Mutating a nanobody against bacterial acyl carrier protein

Target, a bacterial acyl carrier protein: MKNYICEIFAHNVGLSPSEIFENDLTLSEIIAHSDNLHNSIDLMEVFAKTANIIEKEYGVNVRLPAFSLDTPISKVLEVFLLETQKV

Starting nanobody, numbered sequentially along its chain: QVQLVESGGGLVQAGGSLRLSCAASGRTSSIYLMAWFRQAPGKEREFVAAVDRDGSTRYADSVKGRFTISRDNAKNTVFLQMNSLKPEDTAVYYCAADEGWVSYNDPDFFNYWGQGTQVTVSS

Backbone model:
């Protein structure tokens, strides 16, 4: 599940998984490196789309909190994965 | 925990303007996303505009260029400036808010709602 979430997210932001996760980019850095994202509401929408795909395929309910843009992607993934384990 | 109260609705001639307000009270520091939706008689509730805490905005195509959403974080208030109003804009306008990252145009994901304010645009 974790690798699949990472692939979906990387595809939607238009960056490789290695660019994002090996460097542990912050959300603001992801916006800055992505040609697909221009602001925080674009990034929020990508996470919502990623969550919807996981919800449909795994039958889980994912409800993400808001994150500050200085949050590293590793922390966001940790929260995302915890949400997939809730019933 | 969060209460939303809309105001500023009313009757207006086509081509006119109205400014809607939505005041939030309660645990308002947790609000990330605020939005306006509208519902005409016999229709489903539809997205109008959204603004996040950072000031980023989105609009439905039908209102782009005519409506402007803005947010005063200090007063926990969101506004909808509606210009060049058309009879098709007649609806009950609802303020909505959420604490998390949700799809901004899907009403099912918003936790907090106002009671609605009627906007009527006459020809």
């Amino acid at each position: 599940m974790k690798n699949y979430i990472c692939e979906i997210f990387a595809h939607n932001v238009g960056l490789s998984p290695s660019e994002i996760f090996e460097n542990d980019l912050t959300l603001s850095e992801i916006i800055a490196h992505s040609d697909n994202l221009h602001n925080s509401i674009d990034l929020m929408e990508v996470f919502a789309k990623t969550a919807n795909i996981i919800e449909k395929e795994y039958g889980v309910n994912v409800r993400l909190p808001a994150f500050s843009l200085d949050t590293p992607i590793s922390k966001v993934l940790e929260v995302f994965l915890l949400e997939t384990q809730k019933v | 925990q969060v209460q939303l109260v809309e105001s500023g609705g009313g009757l207006v001639q086509a081509g006119g303007s109205l400014r809607l307000s939505c005041a939030a009270s309660g645990r308002t520091s947790s609000i990330y996303l605020m939005a306006w939706f509208r519902q005409a008689p016999g229709k489903e509730r539809e997205f109008v505009a959204a603004v996040d805490r950072d000031g980023s905005t989105r609009y439905a195509d039908s209102v782009k260029g005519r409506f402007t959403i803005s947010r005063d974080n200090a007063k926990n208030t969101v506004f909808l400036q509606m210009n060049s109003l058309k009879p098709e804009d007649t609806a009950v306008y609802y303020c909505a808010a959420d604490e998390g990252w949700v799809s901004y145009n899907d009403p099912d994901f918003f936790n907090y709602w106002g009671q609605g304010t009627q906007v009527t645009v006459s020809s």

All structures and binding outcomes here are computed predictions, and none has been checked by experiment.

Round 1. Is S103K worth making in the binder? Result: Probably not; binding is predicted to fall. In the starting design, S103 of CDR3 only grazes target E45 and A48. Lysine might seem a good partner for the glutamate, but the variant cannot be placed on the target reliably, perhaps because the longer side chain lacks room. The starting design remains the current lead.

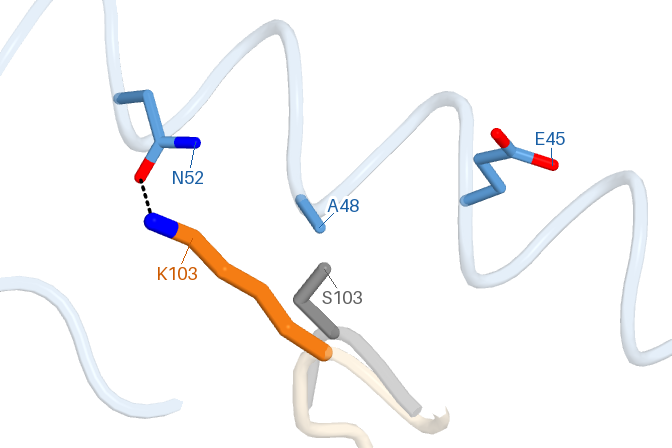
S103K beside target E45, A48 and N52, with the old side chain gray, the new one orange and target residues blue. Throughout, dashed lines are the polar contacts of just the one model drawn; the text follows the consensus of the predictions, so the two can differ.

Round 2. Does F109R make the binder less sticky toward the target? Result: No, it is predicted to become far stickier. F109 in CDR3 offers only a backbone hydrogen bond to target R63. Arginine keeps that bond and adds a hydrogen bond to target N52 and a salt bridge with target E55, polar partners that a phenyl ring cannot satisfy. Binder S103 and the backbone of Y104 also gain hydrogen bonds to target E45. This variant becomes the current lead.

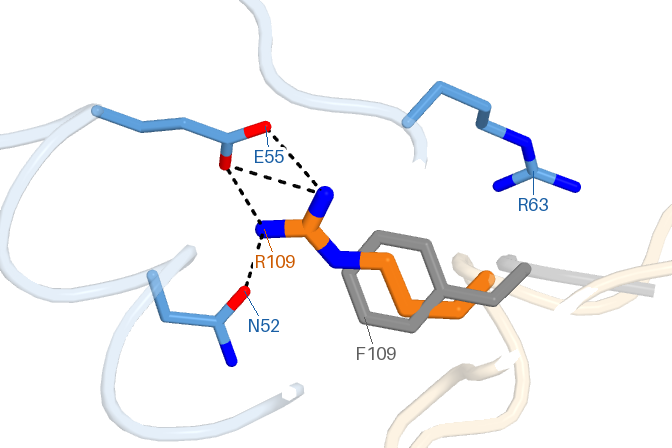
F109R with target N52, E55 and R63.

Round 3. For binding, is A50W an upgrade or a downgrade? Result: A large predicted downgrade. A50 in CDR2 lies just within reach of target I41, and with tryptophan there, no dependable complex emerges. A light contact need not mean spare space, and the bulky ring probably crowds the interface. The current lead keeps its alanine.

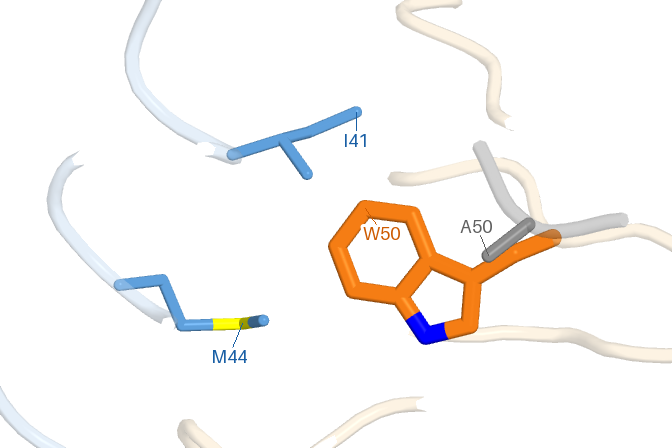
A50W with target I41 and M44.

Round 4. Is D98N/R109F worth trying? Result: Probably not; binding is predicted to fall sharply. The pair removes the CDR3 charges behind two salt bridges, from D98 to target R63 and from R109 to target E55, and the binding mode becomes uncertain. Undoing round 2 could explain the loss by itself, so the cost of D98N is unknown. Neither mutation is kept.

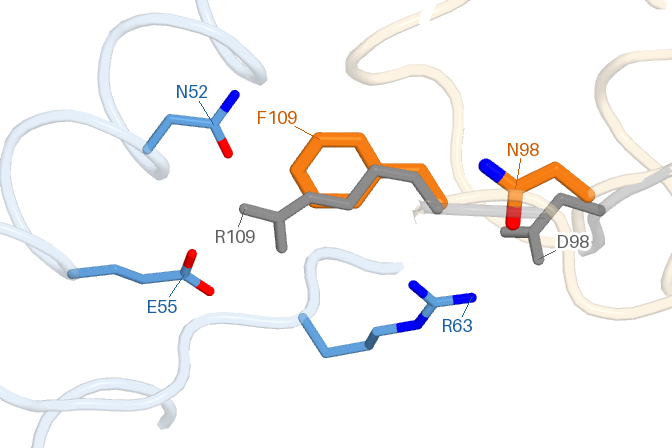
D98N/R109F laid onto the earlier design's pose, with target N52, E55 and R63.

Round 5. With Y32R/D98E, does the binder become less sticky? Result: Yes, it is predicted to be less sticky. Y32 in CDR1 rests against target M44 and A66, and arginine trades that packing for a hydrogen bond to the backbone of target F67. Binder E98 preserves the salt bridge with target R63. Among other shifts, binder W101 gains contacts with target F67 and L69, while binder S103 loses its bond to target E45. Lost aromatic packing is a plausible cause, but the two mutations are not separated. Both are dropped.

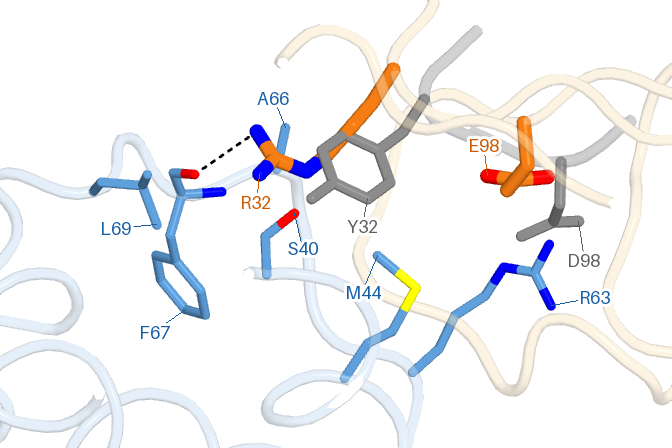
Y32R/D98E with target M44, R63, A66, F67 and L69.

Round 6. Is R58H an upgrade or a downgrade? Result: A steep downgrade in modelled binding. R58 in CDR2 lies against target I41 and forms a salt bridge with target D42. Histidine is shorter and mostly uncharged, so it probably suits this double role poorly. The variant finds no convincing position on the target and is set aside.

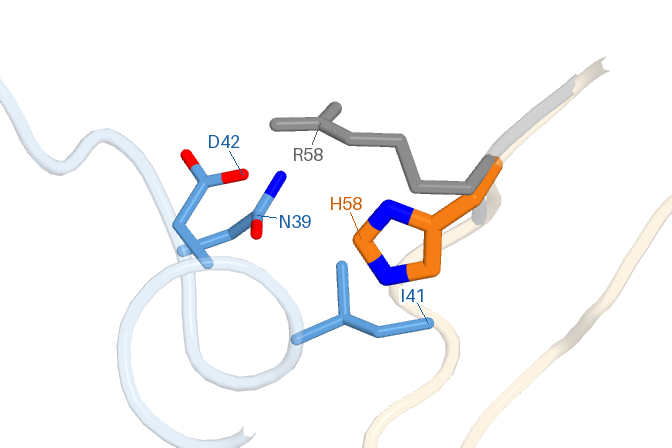
R58H laid onto the earlier design's pose, with target N39, I41 and D42.

Round 7. Would Y32K be worthwhile? Result: Probably not; a large loss of binding is predicted. The binder gives up the ring that covers target M44 and A66, and its placement becomes unreliable. A flexible, charged lysine seems a poor match for that nonpolar patch. The current lead retains Y32.

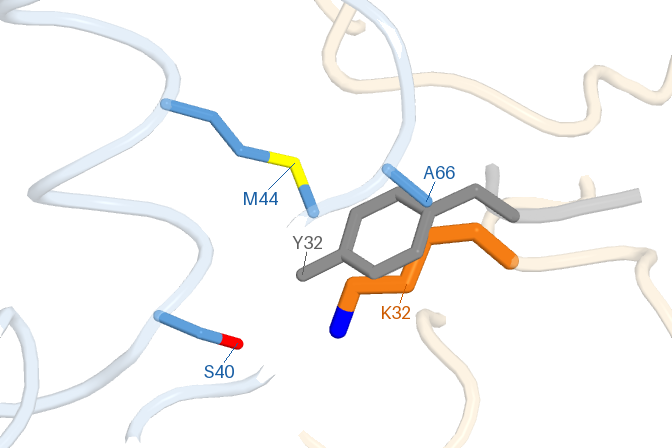
Y32K with target S40, M44 and A66.

Round 8. Does E99L/Y104S leave the binder less sticky? Result: Yes, much less sticky, by prediction. In CDR3, E99 merely brushes target A66, whereas Y104 packs against target I41, M44 and E45 and makes a backbone hydrogen bond to E45. The variant has no well-defined complex. Losing the broad tyrosine ring is the likelier cause, although E99L may contribute. The pair is discarded.

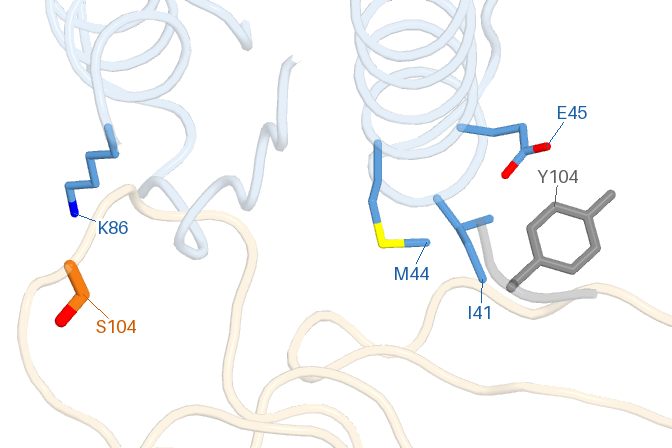
Y104S laid onto the earlier design's pose, with target I41, M44, E45 and K86.

Round 9. For binding to the target, is G100S a step up or down? Result: A long step down is predicted. G100 in CDR3 skims target L64, P65 and A66, next to where binder W101 bonds backbone to backbone with target L64. With serine, no trustworthy arrangement is found. The loop may need glycine's small size or its backbone freedom, and G100 stays.

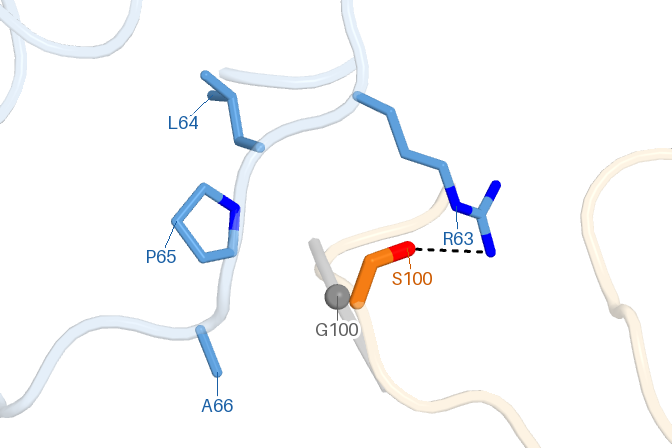
G100S with target R63, L64, P65 and A66.

Round 10. Is Y32G/L33I worth making? Result: Probably not; predicted binding drops steeply. Both CDR1 residues press on target M44, and Y32 also covers target A66. Glycine removes the ring while isoleucine moves a branch closer to the backbone, and either could spoil the fit around the methionine. The variant cannot be positioned with confidence, and the current lead stands.

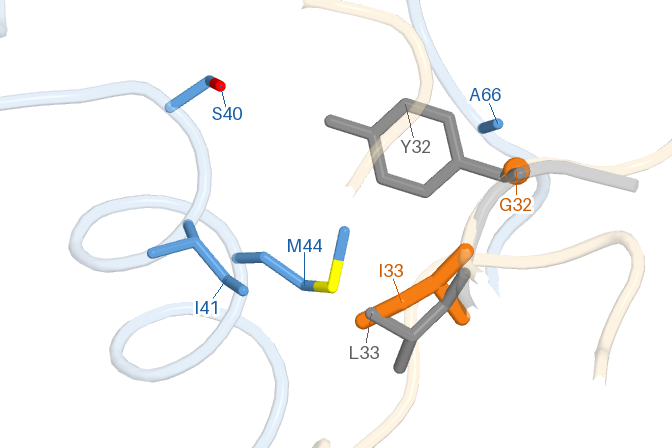
Y32G/L33I with target S40, I41, M44 and A66.

Round 11. Is the binder less sticky with L33Y? Result: Yes, it is expected to be far less sticky. Binder L33 makes a nonpolar contact with target M44, while the tyrosine variant has no clear binding mode. A longer, rigid side chain with a polar tip probably does not fit the same space. Leucine is retained.

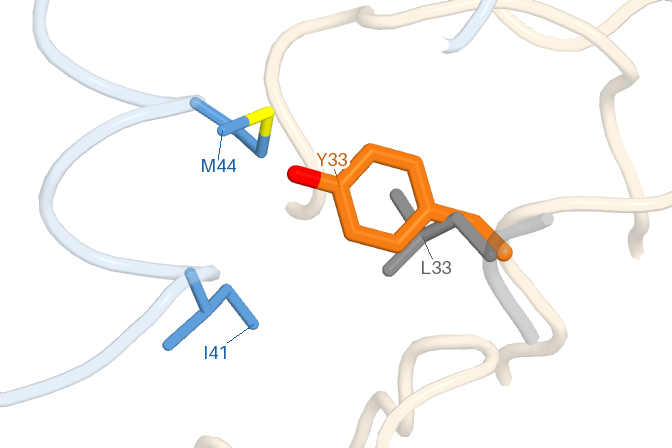
L33Y with target I41 and M44.

Round 12. Is R58P an upgrade or a downgrade? Result: A predicted downgrade. Proline still packs against target I41 but loses the salt bridge with target D42, which suggests that the charge matters. Nearby, binder D52 exchanges a hydrogen bond to the backbone of target I41 for packing against that residue. The contacts do not explain why proline costs less than histidine. The current lead is unchanged.

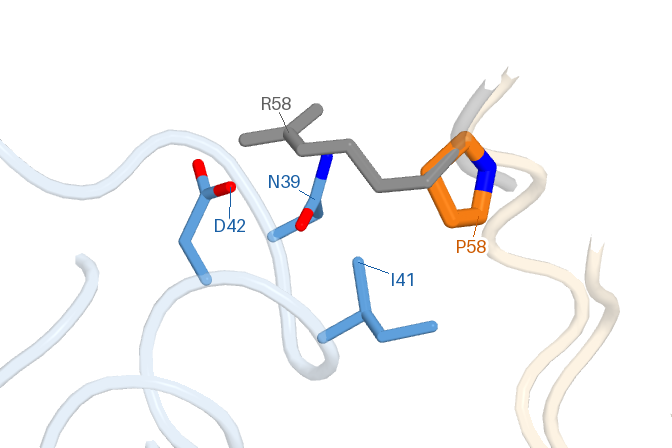
R58P with target N39, I41 and D42.

Round 13. Is N111Y worth a try? Result: Not for binding; little change is expected. N111 in CDR3 forms a hydrogen bond with target R63, which tyrosine only grazes, and binder Y104 also loses its packing against target M44. Neither contact appears essential. The mutation is not carried forward.

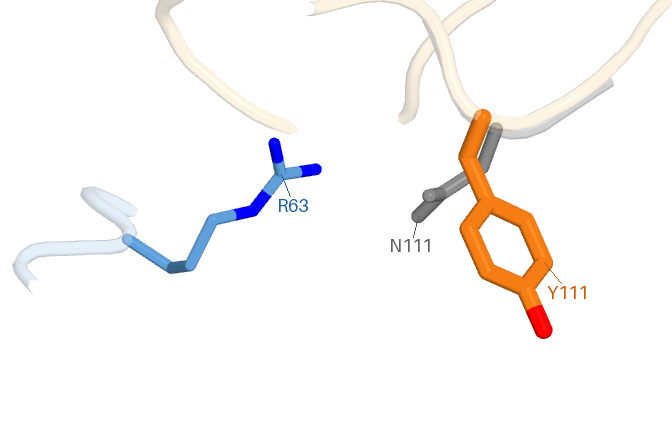
N111Y with target R63.

Round 14. Does W101Y make the binder less sticky? Result: No, it is predicted to become stickier. W101 in CDR3 sits among target L27, L43, M44, F47, P65, A66 and F67, a hydrophobic pocket. Tyrosine retains the packing against M44, F47, A66 and F67 and the backbone bond with target L64, and it adds a hydrogen bond to the backbone of F67. Elsewhere, binder D52 gains packing against target I41 and binder S56 bonds to the backbone of target S40, while binder Y104 loses its packing on target M44. The new contacts appear to outweigh the lost ones. W101Y joins F109R in the current lead.

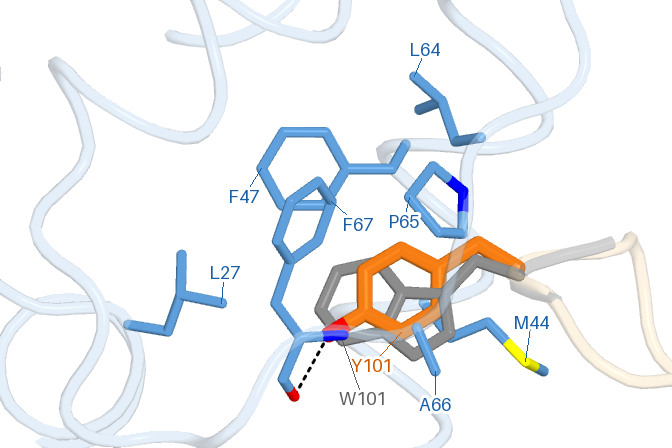
W101Y with target L27, M44, F47, L64, A66 and F67.

Round 15. For binding, is Y101F an upgrade or a downgrade? Result: A large predicted downgrade. Phenylalanine keeps the pocket contacts and the backbone bond with target L64, and even reaches target L27, but it loses the hydrogen bond to the backbone of target F67. The two side chains differ only by a hydroxyl, so that group is probably what makes the smaller ring effective here. Y101 stays.

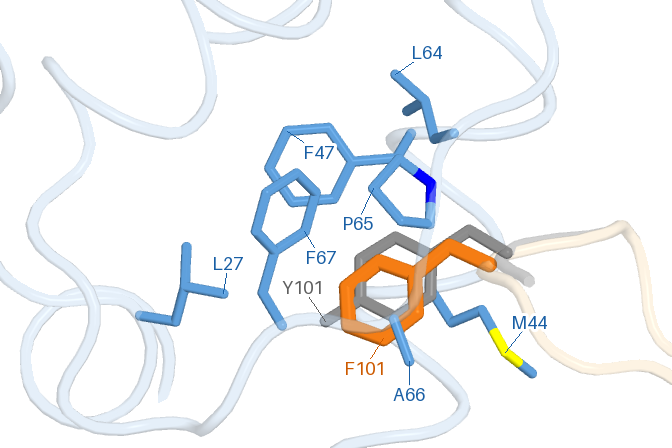
Y101F with target L27, M44, F47, L64, A66 and F67.

Round 16. Would D54T/G100S be worthwhile? Result: Probably not; binding is predicted to fall a long way. D54 in CDR2 lightly touches target S40 and L69, and binder G100 lies close to target M44, L64, P65 and A66. No reliable complex is modelled for the pair. G100S alone does similar harm in round 9, so it is the likely cause, and the effect of D54T remains open. Neither is kept.

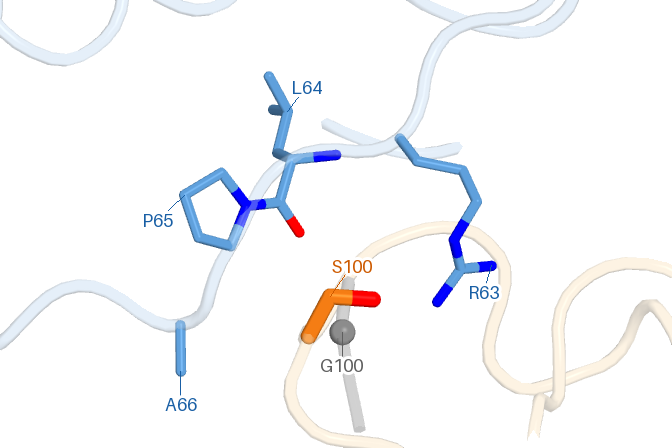
G100S with target R63, L64, P65 and A66.

Round 17. With R58K/N111Q, does the binder become less sticky? Result: No, the prediction is that it becomes stickier. Like arginine, K58 packs against target I41 and forms a salt bridge with target D42, preserving the long, positive side chain that histidine and proline lack. Binder Q111 only brushes target R63, as N111 does by this stage. These matching contacts do not explain the gain, and neither mutation can take the credit alone. Both enter the current lead.

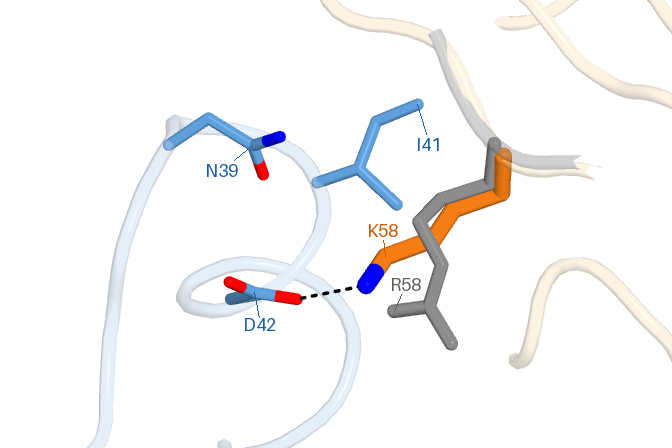
R58K with target N39, I41 and D42.

Round 18. Is L33V/D52E an upgrade or a downgrade? Result: A severe downgrade is predicted. Binder L33 rests on target M44, while D52 in CDR2 forms a hydrogen bond with target S40 and packs against target I41. Both mutations conserve chemical character, yet the variant has no dependable placement. Valine may be too short or glutamate too long, and the pair cannot tell us which. The current lead stands.

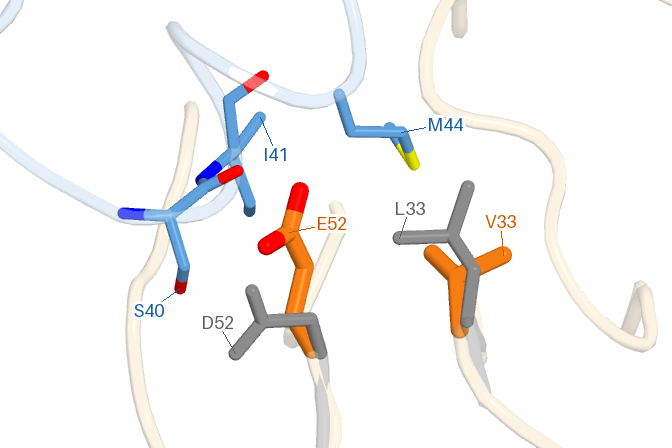
L33V/D52E laid onto the earlier design's pose, with target S40, I41 and M44.

The best design overall carries R58K/W101Y/F109R/N111Q. It has a confidently modelled interface and is predicted to bind far better than the starting nanobody.

Final sequence: QVQLVESGGGLVQAGGSLRLSCAASGRTSSIYLMAWFRQAPGKEREFVAAVDRDGSTKYADSVKGRFTISRDNAKNTVFLQMNSLKPEDTAVYYCAADEGYVSYNDPDRFQYWGQGTQVTVSS

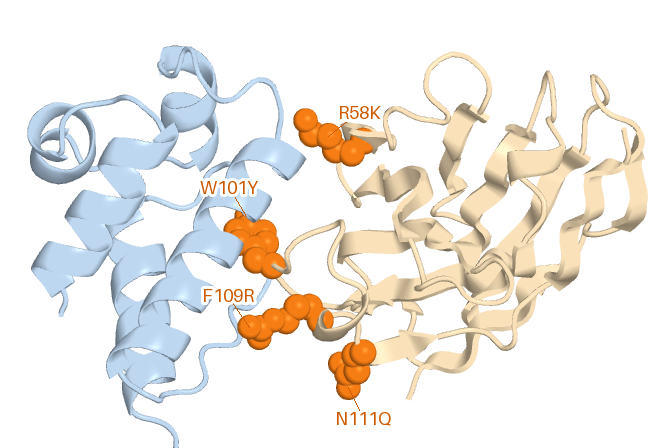
The whole final complex, with the target pale blue, the binder pale orange and the side chains that differ from the start as orange spheres.

Against this target, the predictions favor a nonpolar core flanked by matched charges. Binder position 101 does best with tyrosine, whose ring meets target M44, F47, A66 and F67 while its backbone pairs with target L64. Its hydroxyl appears important, although the bond to the backbone of target F67 is not evident in the final model. Binder Y32 and L33 supply an aromatic ring and a medium-sized aliphatic side chain around target M44, and binder Y104 covers target I41 and E45.

Around that core, the predictions favor arginine at binder position 109 for target N52 and E55, and a long, positive side chain at position 58 for target I41 and D42. The best design also keeps an acid at position 98 facing target R63, small polar residues at 52 and 56 bonding to target S40, and serine at 103 bonding to target E45.

The predictions argue against tryptophan at binder position 50, serine at 100 and lysine at 103, where small residues seem to leave little spare room. They also disfavor lysine at 32, tyrosine at 33, phenylalanine at 101, and giving up the positive charge at 58 or 109.